An antibody Fv against allophanate hydrolase subunit 1

The target is allophanate hydrolase subunit 1 from Neobacillus bataviensis, or possibly one domain of it. Its site is a helical surface with adjoining loops, where nonpolar side chains lie among lysines and a histidine.

Target sequence: MTMIEIKSLGDVAIQVSFGNQINEEIQREIQRFITGLKKAKIKGIIEWVPAYCTVVIYYQPEVISYHVLEKILKSNLFCR

Starting Fv: VH: DVQLQESGPSLVKPSQTLSLTCSVTGDSITSDSWSWIRKFPGNRLEYMGYVDSDGDTGYNPSLKSRISITRDTSKNQYYLDLNSVTTEDTATYYCANGDLTYWGQGTLVTVSA VL: DIVLTQSPATLSVTPGNSVSLSCRASQSVYRLLHWYQQKSHESPRLLIKYVSKSMSGIPSRFSGSGSGTDFTLSINSVETEDFGMYFCQQSLDDIYTFGGGTKLEIK

Structure prediction before any mutation:
């Protein structure tokens, strides 16, 4: 099981890391995560930028705090 | 496997402070957040507050300044103090971890003259 | 405050039949909605976390669905050990709130 890490990236972004190596399992996890983001319609998210092993999410701190956004993102990762 | 056990008085007089202890075994209390919840007669649950892994607290606004949650990491225990109780504070009190996966058995506290 | 409204307050069911319990939130809680069972003289038991993730040891007849403000706990083919209270709980705020509960009882 891949250990997923969430951390702040400056004042206005969150980075979700799915691993440190490119593989098909990670890409499938990223696609599932992005599908979940589209469904959740989280108030305060501006955009997300997927990469090989990460998704960076840009948000408005005045609308949603890092702490609250982190909780929502973790709940999305448990969605099947 | 984490186990929690509430202890304290079962009867408290109005205007006094209700003080309860939660003893935690199977994990260090510095590894998680820890909660107090109560259930009133009539099956209403109320989340009272927490102490997190850094020792910071958060309290239900309905309890205002009456509530205090503290911990003693050397005893692996955390505590509830609820000041100036009334009969409306009669409830079963539960301790639980931060995400409410593990619960104590609960202890009934009656507030009566 | 995020208010969770459960309905119905009481649900009488003949064992073997299926039921659905409703939880409605006063604002979106996204997927930060959890279900608990509490039987007489027991502590609450976490059944389902994050809307639909069944906890280990929970019978497969329990399932959850929904998102945002409308959530459902389904119990297929109710068994006699299933009666008791059911609560929903939101974790969007650090100070959690619970629904008022649904009492599941044998008809």
């Amino acid at each position: 099981m891949t250990m997923i890490e969430i951390k702040s990236l400056g004042d206005v972004a969150i980075q979700v890391s799915f691993g440190n190596q490119i593989n098909e399992e990670i890409q499938r996890e990223i696609q599932r995560f992005i599908t979940g983001l589209k469904k959740a319609k989280i108030k305060g998210i501006i955009e997300w930028v997927p990469a090989y092993c990460t998704v960076v999410i840009y948000y408005q701190p005045e609308v949603i705090s890092y702490h609250v956004l982190e909780k929502i993102l973790k709940s999305n990762l448990f969605c099947r | 496997d984490v186990q929690l056990q509430e202890s304290g008085p079962s009867l408290v007089k109005p205007s006094q402070t209700l003080s309860l202890t939660c003893s935690v075994t199977g994990d260090s209390i510095t590894s998680d957040s820890w909660s107090w919840i109560r259930k009133f007669p009539g099956n209403r649950l109320e989340y009272m507050g927490y102490v997190d892994s850094d020792g910071d607290t958060g309290y239900n606004p309905s309890l205002k300044s009456r509530i205090s949650i503290t911990r003693d990491t050397s005893k692996n225990q955390y505590y509830l103090d609820l000041n100036s109780v009334t009969t409306e504070d009669t409830a079963t009190y539960y301790c639980a971890n931060g995400d409410l996966t593990y619960w104590g058995q609960g202890t009934l506290v009656t507030v009566s003259a | 405050d995020i208010v969770l409204t459960q309905s119905p307050a009481t649900l009488s069911v003949t064992p073997g039949n299926s039921v659905s319990l409703s939880c409605r939130a006063s604002q979106s809680v996204y997927r930060l909605l959890h279900w608990y069972q509490q039987k007489s003289h027991e502590s609450p038991r976490l059944l389902i976390k994050y809307v639909s993730k069944s906890m280990s040891g929970i019978p497969s007849r329990f399932s959850g669905s929904g998102s945002g403000t409308d959530f459902t706990l389904s119990i297929n083919s109710v068994e006699t050990e299933d009666f008791g209270m059911y609560f929903c709980q939101q974790s969007l705020d650090d100070i959690y709130t619970f629904g008022g509960g649904t009492k599941l009882e044998i008809k």

Each chain is numbered sequentially, without an antibody numbering scheme. The structures are models, and the effects on binding are estimates drawn from them that no experiment has tested.

The starting Fv meets the target through its light chain. In CDR-L1, Y30 lies against target I42 and I72, R31 against target C79, and L32 against target K71, I72 and S75. In CDR-L2, Y50 covers target S75 and F78, and K53 also touches F78. In CDR-L3, the backbones of S91 and L92 hydrogen-bond to target K71, while D94 forms a salt bridge with that lysine and a hydrogen bond with target H67.

The first step is light-chain D94Y, and predicted affinity falls sharply. Tyrosine cannot replace the charge that pairs with target K71, and its bulk may disturb the bond to H67. The variant has no reliable modeled pose, so this explanation rests on the original contacts.

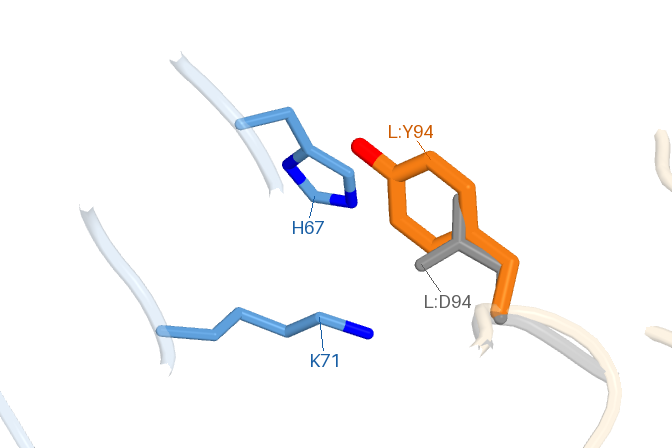
Light-chain D94Y overlaid on the earlier pose near target H67 and K71, with the old side chain gray, the new one orange and target residues blue. These views use one predicted model apiece and draw its polar contacts as dashes; the text follows the consensus of the predictions, so the two can differ.

Light-chain R31T is expected to hurt. Arginine reaches target C79, whereas the threonine variant cannot be placed with confidence. A short, branched side chain probably fails to span that distance.

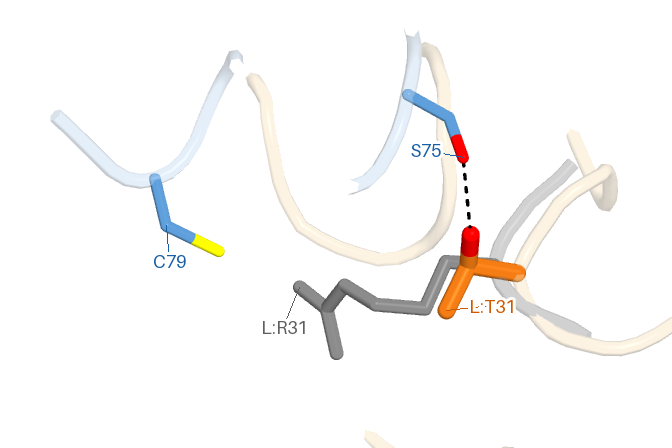
Light-chain R31T with target S75 and C79.

With light-chain Y50E/L92Y, predicted binding is much weaker, and the pose is uncertain. Glutamate puts a charge where a ring lay against target S75 and F78. Tyrosine may crowd target I72 and displace the backbone bond to K71. Either mutation could be responsible.

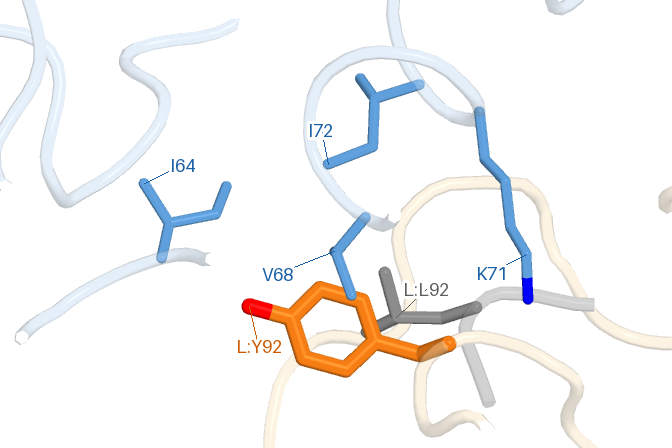
Light-chain L92Y with target I64, V68, K71 and I72.

Light-chain Y30N is predicted to be very harmful. The tyrosine ring offers a broad face to target I42 and I72, which a small polar amide is unlikely to match. No dependable pose emerges for the variant.

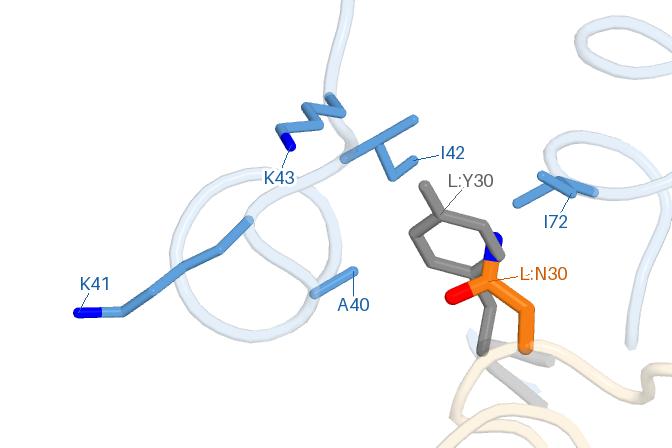
Light-chain Y30N with target I42, I72 and nearby residues.

The next step, light-chain L32T, gives far lower predicted affinity. Leucine sits among target K71, I72 and S75. The contacts of threonine are unresolved, but being shorter and more polar, it plausibly leaves this central space underfilled. The starting design remains the current lead.

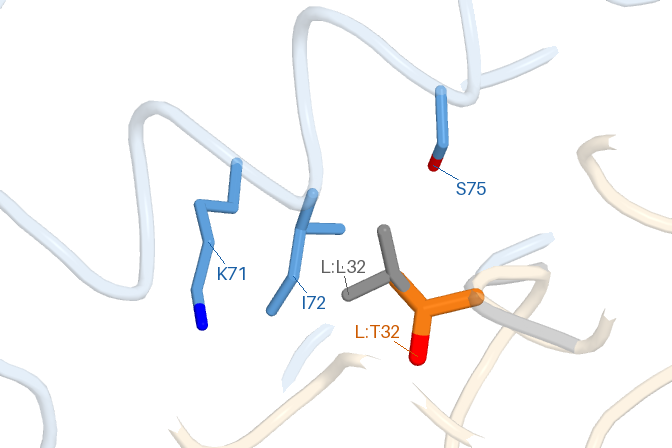
Light-chain L32T overlaid on the earlier pose near target K71, I72 and S75.

Light-chain V51A, in CDR-L2, is expected to help and becomes the current lead. Neither residue touches the target consistently, so contacts do not explain the gain. A smaller side chain may let the loop carrying light-chain Y50 and K53 settle more favorably.

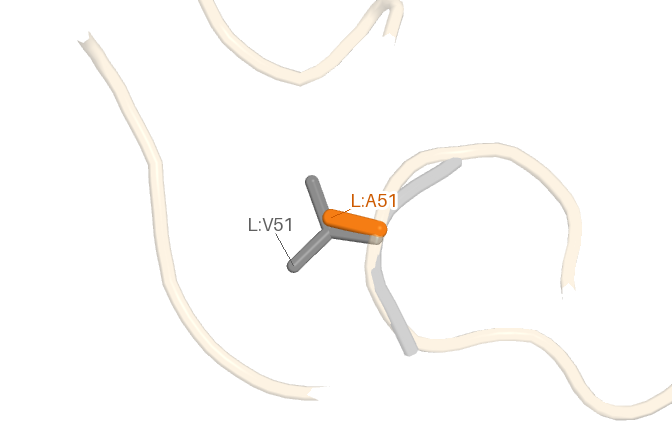
Light-chain V51A, with no target residue near enough to draw.

Predicted affinity falls with light-chain K53Q, which is set aside. In the current lead the lysine only grazes target F78, while glutamine rests against it. That closer contact may not make up for losing the lysine's length or charge.

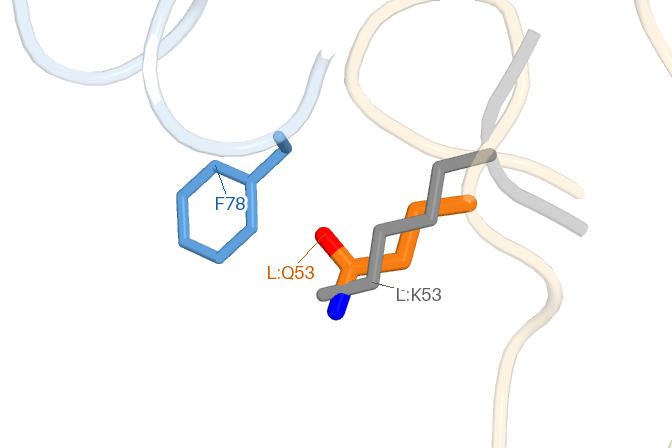
Light-chain K53Q with target F78.

Light-chain Y50R/D94E makes predicted binding far weaker and leaves the pose in doubt. Arginine replaces the ring on target S75 and F78 with a positive charge near target K74. Glutamate keeps the negative charge, but its extra methylene could misalign the bonds to target H67 and K71. The two effects cannot be separated.

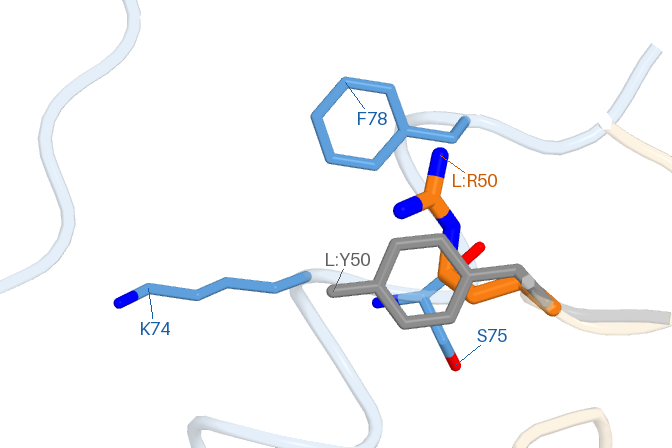
Light-chain Y50R overlaid on the earlier pose near target K74, S75 and F78.

Light-chain Y30D is expected to hurt badly. The ring's contacts with target I42 and I72 give way to an uncertain pose, even though target K41 and K43 offer positive charges nearby. As with asparagine, the likely problem is lost nonpolar surface.

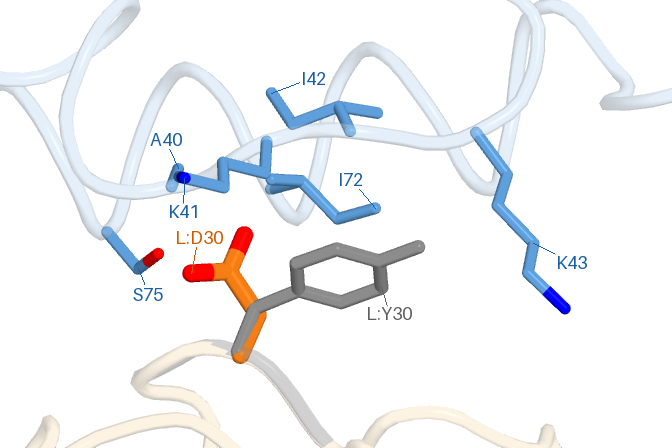
Light-chain Y30D overlaid on the earlier pose near target K41, I42, K43 and I72.

With heavy-chain T101Q, in CDR-H3, predicted affinity rises, and the mutation joins light-chain V51A in the current lead. Neither threonine nor glutamine holds a contact with the target. Elsewhere, light-chain S52 gains a hydrogen bond to the backbone of target C79, and light-chain K53 comes to lie against target R80. This suggests an indirect effect, perhaps through the way the two variable domains sit together.

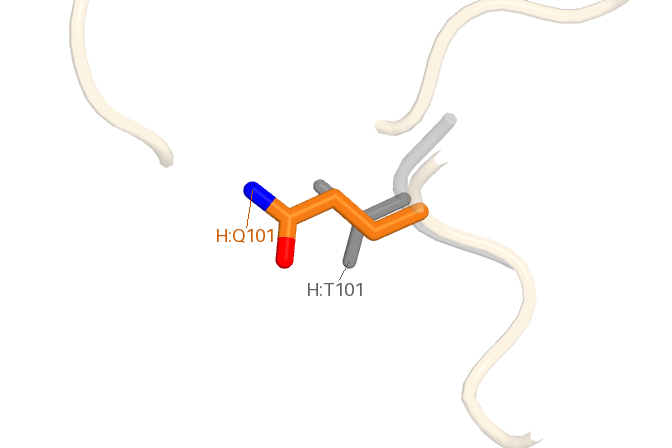
Heavy-chain T101Q, with no target residue in drawing range.

Light-chain Y30N/S52N is predicted to be strongly harmful. It alters both the ring on target I42 and I72 and the serine bonded to target C79, and the variant has no trustworthy pose. Y30N was very unfavorable alone and may account for the loss, so little can be said about S52N.

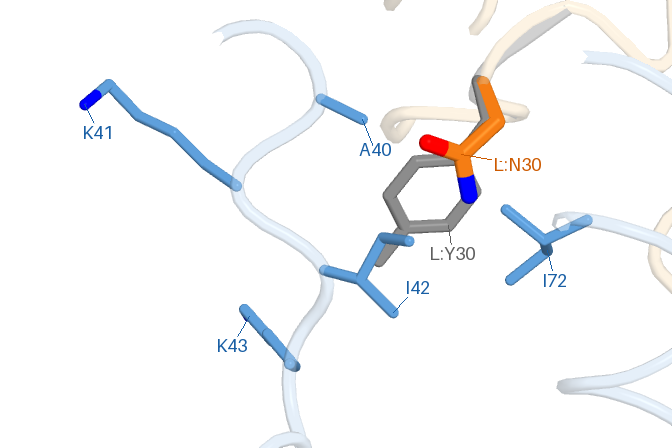
Light-chain Y30N overlaid on the earlier pose near target I42 and I72.

For light-chain Y30W/D94E, predicted affinity is much lower, and the new contacts cannot be assigned. Tryptophan may be too large for the spot on target I42 and I72, or glutamate too long for target H67 and K71. Keeping a ring and an acid is not enough here, although neither mutation is tested alone.

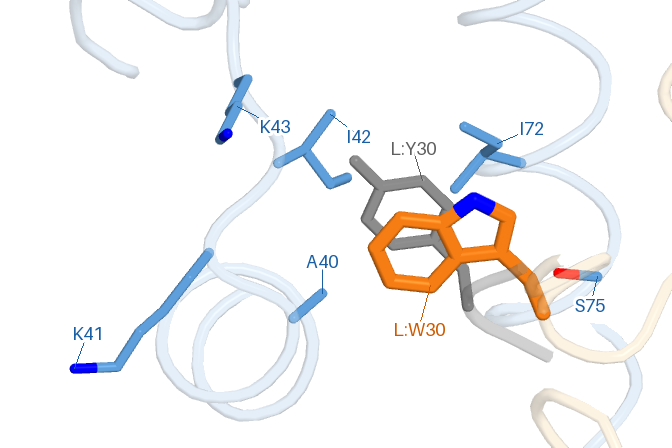
Light-chain Y30W with target I42, I72, S75 and their neighbors.

Heavy-chain S53P/D56N makes predicted binding stronger, and both mutations pass into the current lead. These CDR-H2 positions have no lasting target contact before or after, leaving the cause open. Proline may stiffen the loop, and asparagine removes a charge, but neither can be credited individually.

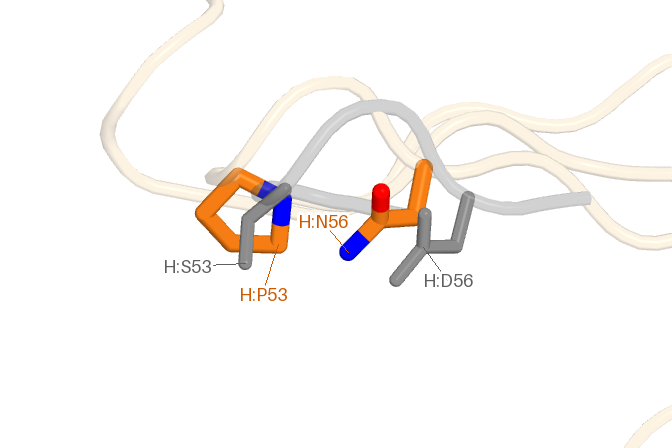
Heavy-chain S53P/D56N, with no target residue close enough to show.

Light-chain D93Y, in CDR-L3, is expected to hurt and is not kept. Aspartate only brushes target K71, whereas tyrosine lies against target V68, as light-chain L92 now does too. The added packing may be worth less than a negative charge near the lysine.

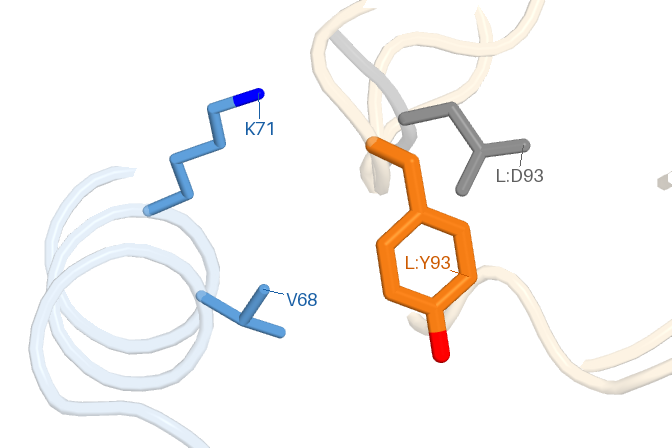
Light-chain D93Y with target V68 and K71.

With light-chain Y30F/K53I, predicted affinity falls steeply. Phenylalanine keeps the contacts with target I42 and I72. In the current lead, light-chain K53 lies along target C79 and R80 and shares a backbone-to-backbone hydrogen bond with C79. Isoleucine touches target F78 instead, and light-chain Y50 also loses its contact with C79. These losses point toward K53I, but a role for the missing tyrosine hydroxyl cannot be excluded.

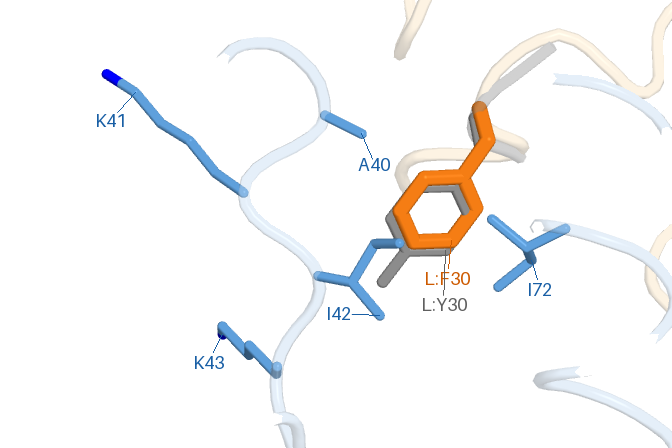
Light-chain Y30F with target I42, I72 and adjacent residues.

Light-chain A51V restores the original valine, and predicted binding is much weaker. Neither side chain engages the target steadily, but light-chain K53 loses its packing against target C79. This supports the idea that position 51 acts through the shape of CDR-L2, and alanine stays.

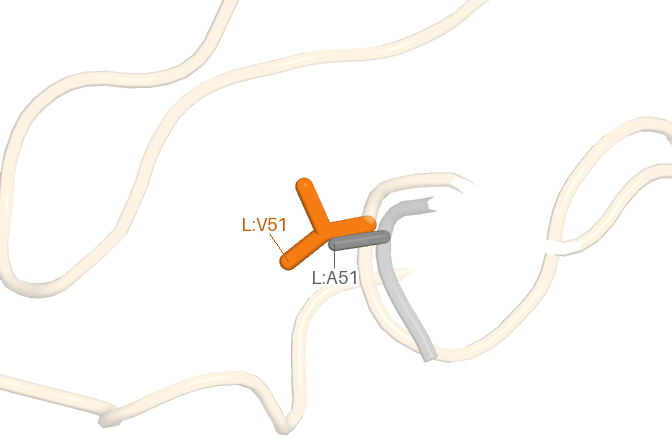
Light-chain A51V, with no target residue near enough to appear.

The best design overall carries light-chain V51A and heavy-chain S53P/D56N/T101Q. Its predicted binding is far stronger than that of the starting Fv, and its interface is modeled with moderate confidence.

Final Fv: VH: DVQLQESGPSLVKPSQTLSLTCSVTGDSITSDSWSWIRKFPGNRLEYMGYVDPDGNTGYNPSLKSRISITRDTSKNQYYLDLNSVTTEDTATYYCANGDLQYWGQGTLVTVSA VL: DIVLTQSPATLSVTPGNSVSLSCRASQSVYRLLHWYQQKSHESPRLLIKYASKSMSGIPSRFSGSGSGTDFTLSINSVETEDFGMYFCQQSLDDIYTFGGGTKLEIK

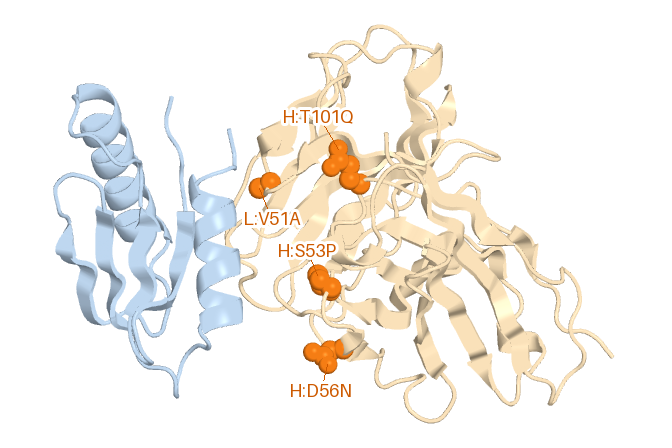
The final complex, with the target pale blue, the binder pale orange and side chains that differ from the start as orange spheres.

The predictions favor a binder whose light chain surrounds target K71 and covers the nonpolar surface beside it. That means aspartate at light-chain 94 for target K71 and H67, backbone hydrogen bonds from light-chain S91 and L92, and aspartate in preference to tyrosine at 93. It also means tyrosine at light-chain 30 over target I42 and I72, leucine at 32 in the center, and tyrosine at 50 over target S75, F78 and C79, although Y50 and L92 are changed only in double mutants. Toward target C79 and R80, the long, basic light-chain R31 and K53 are favored, with a small alanine at light-chain 51.

The predictions disfavor small polar residues at light-chain 30, 31 and 32, loss of the acids near target K71, and new packing bought at the cost of a charged side chain. Every predicted gain comes from positions without a steady target contact, which favors preserving the contact residues and adjusting the loops around them.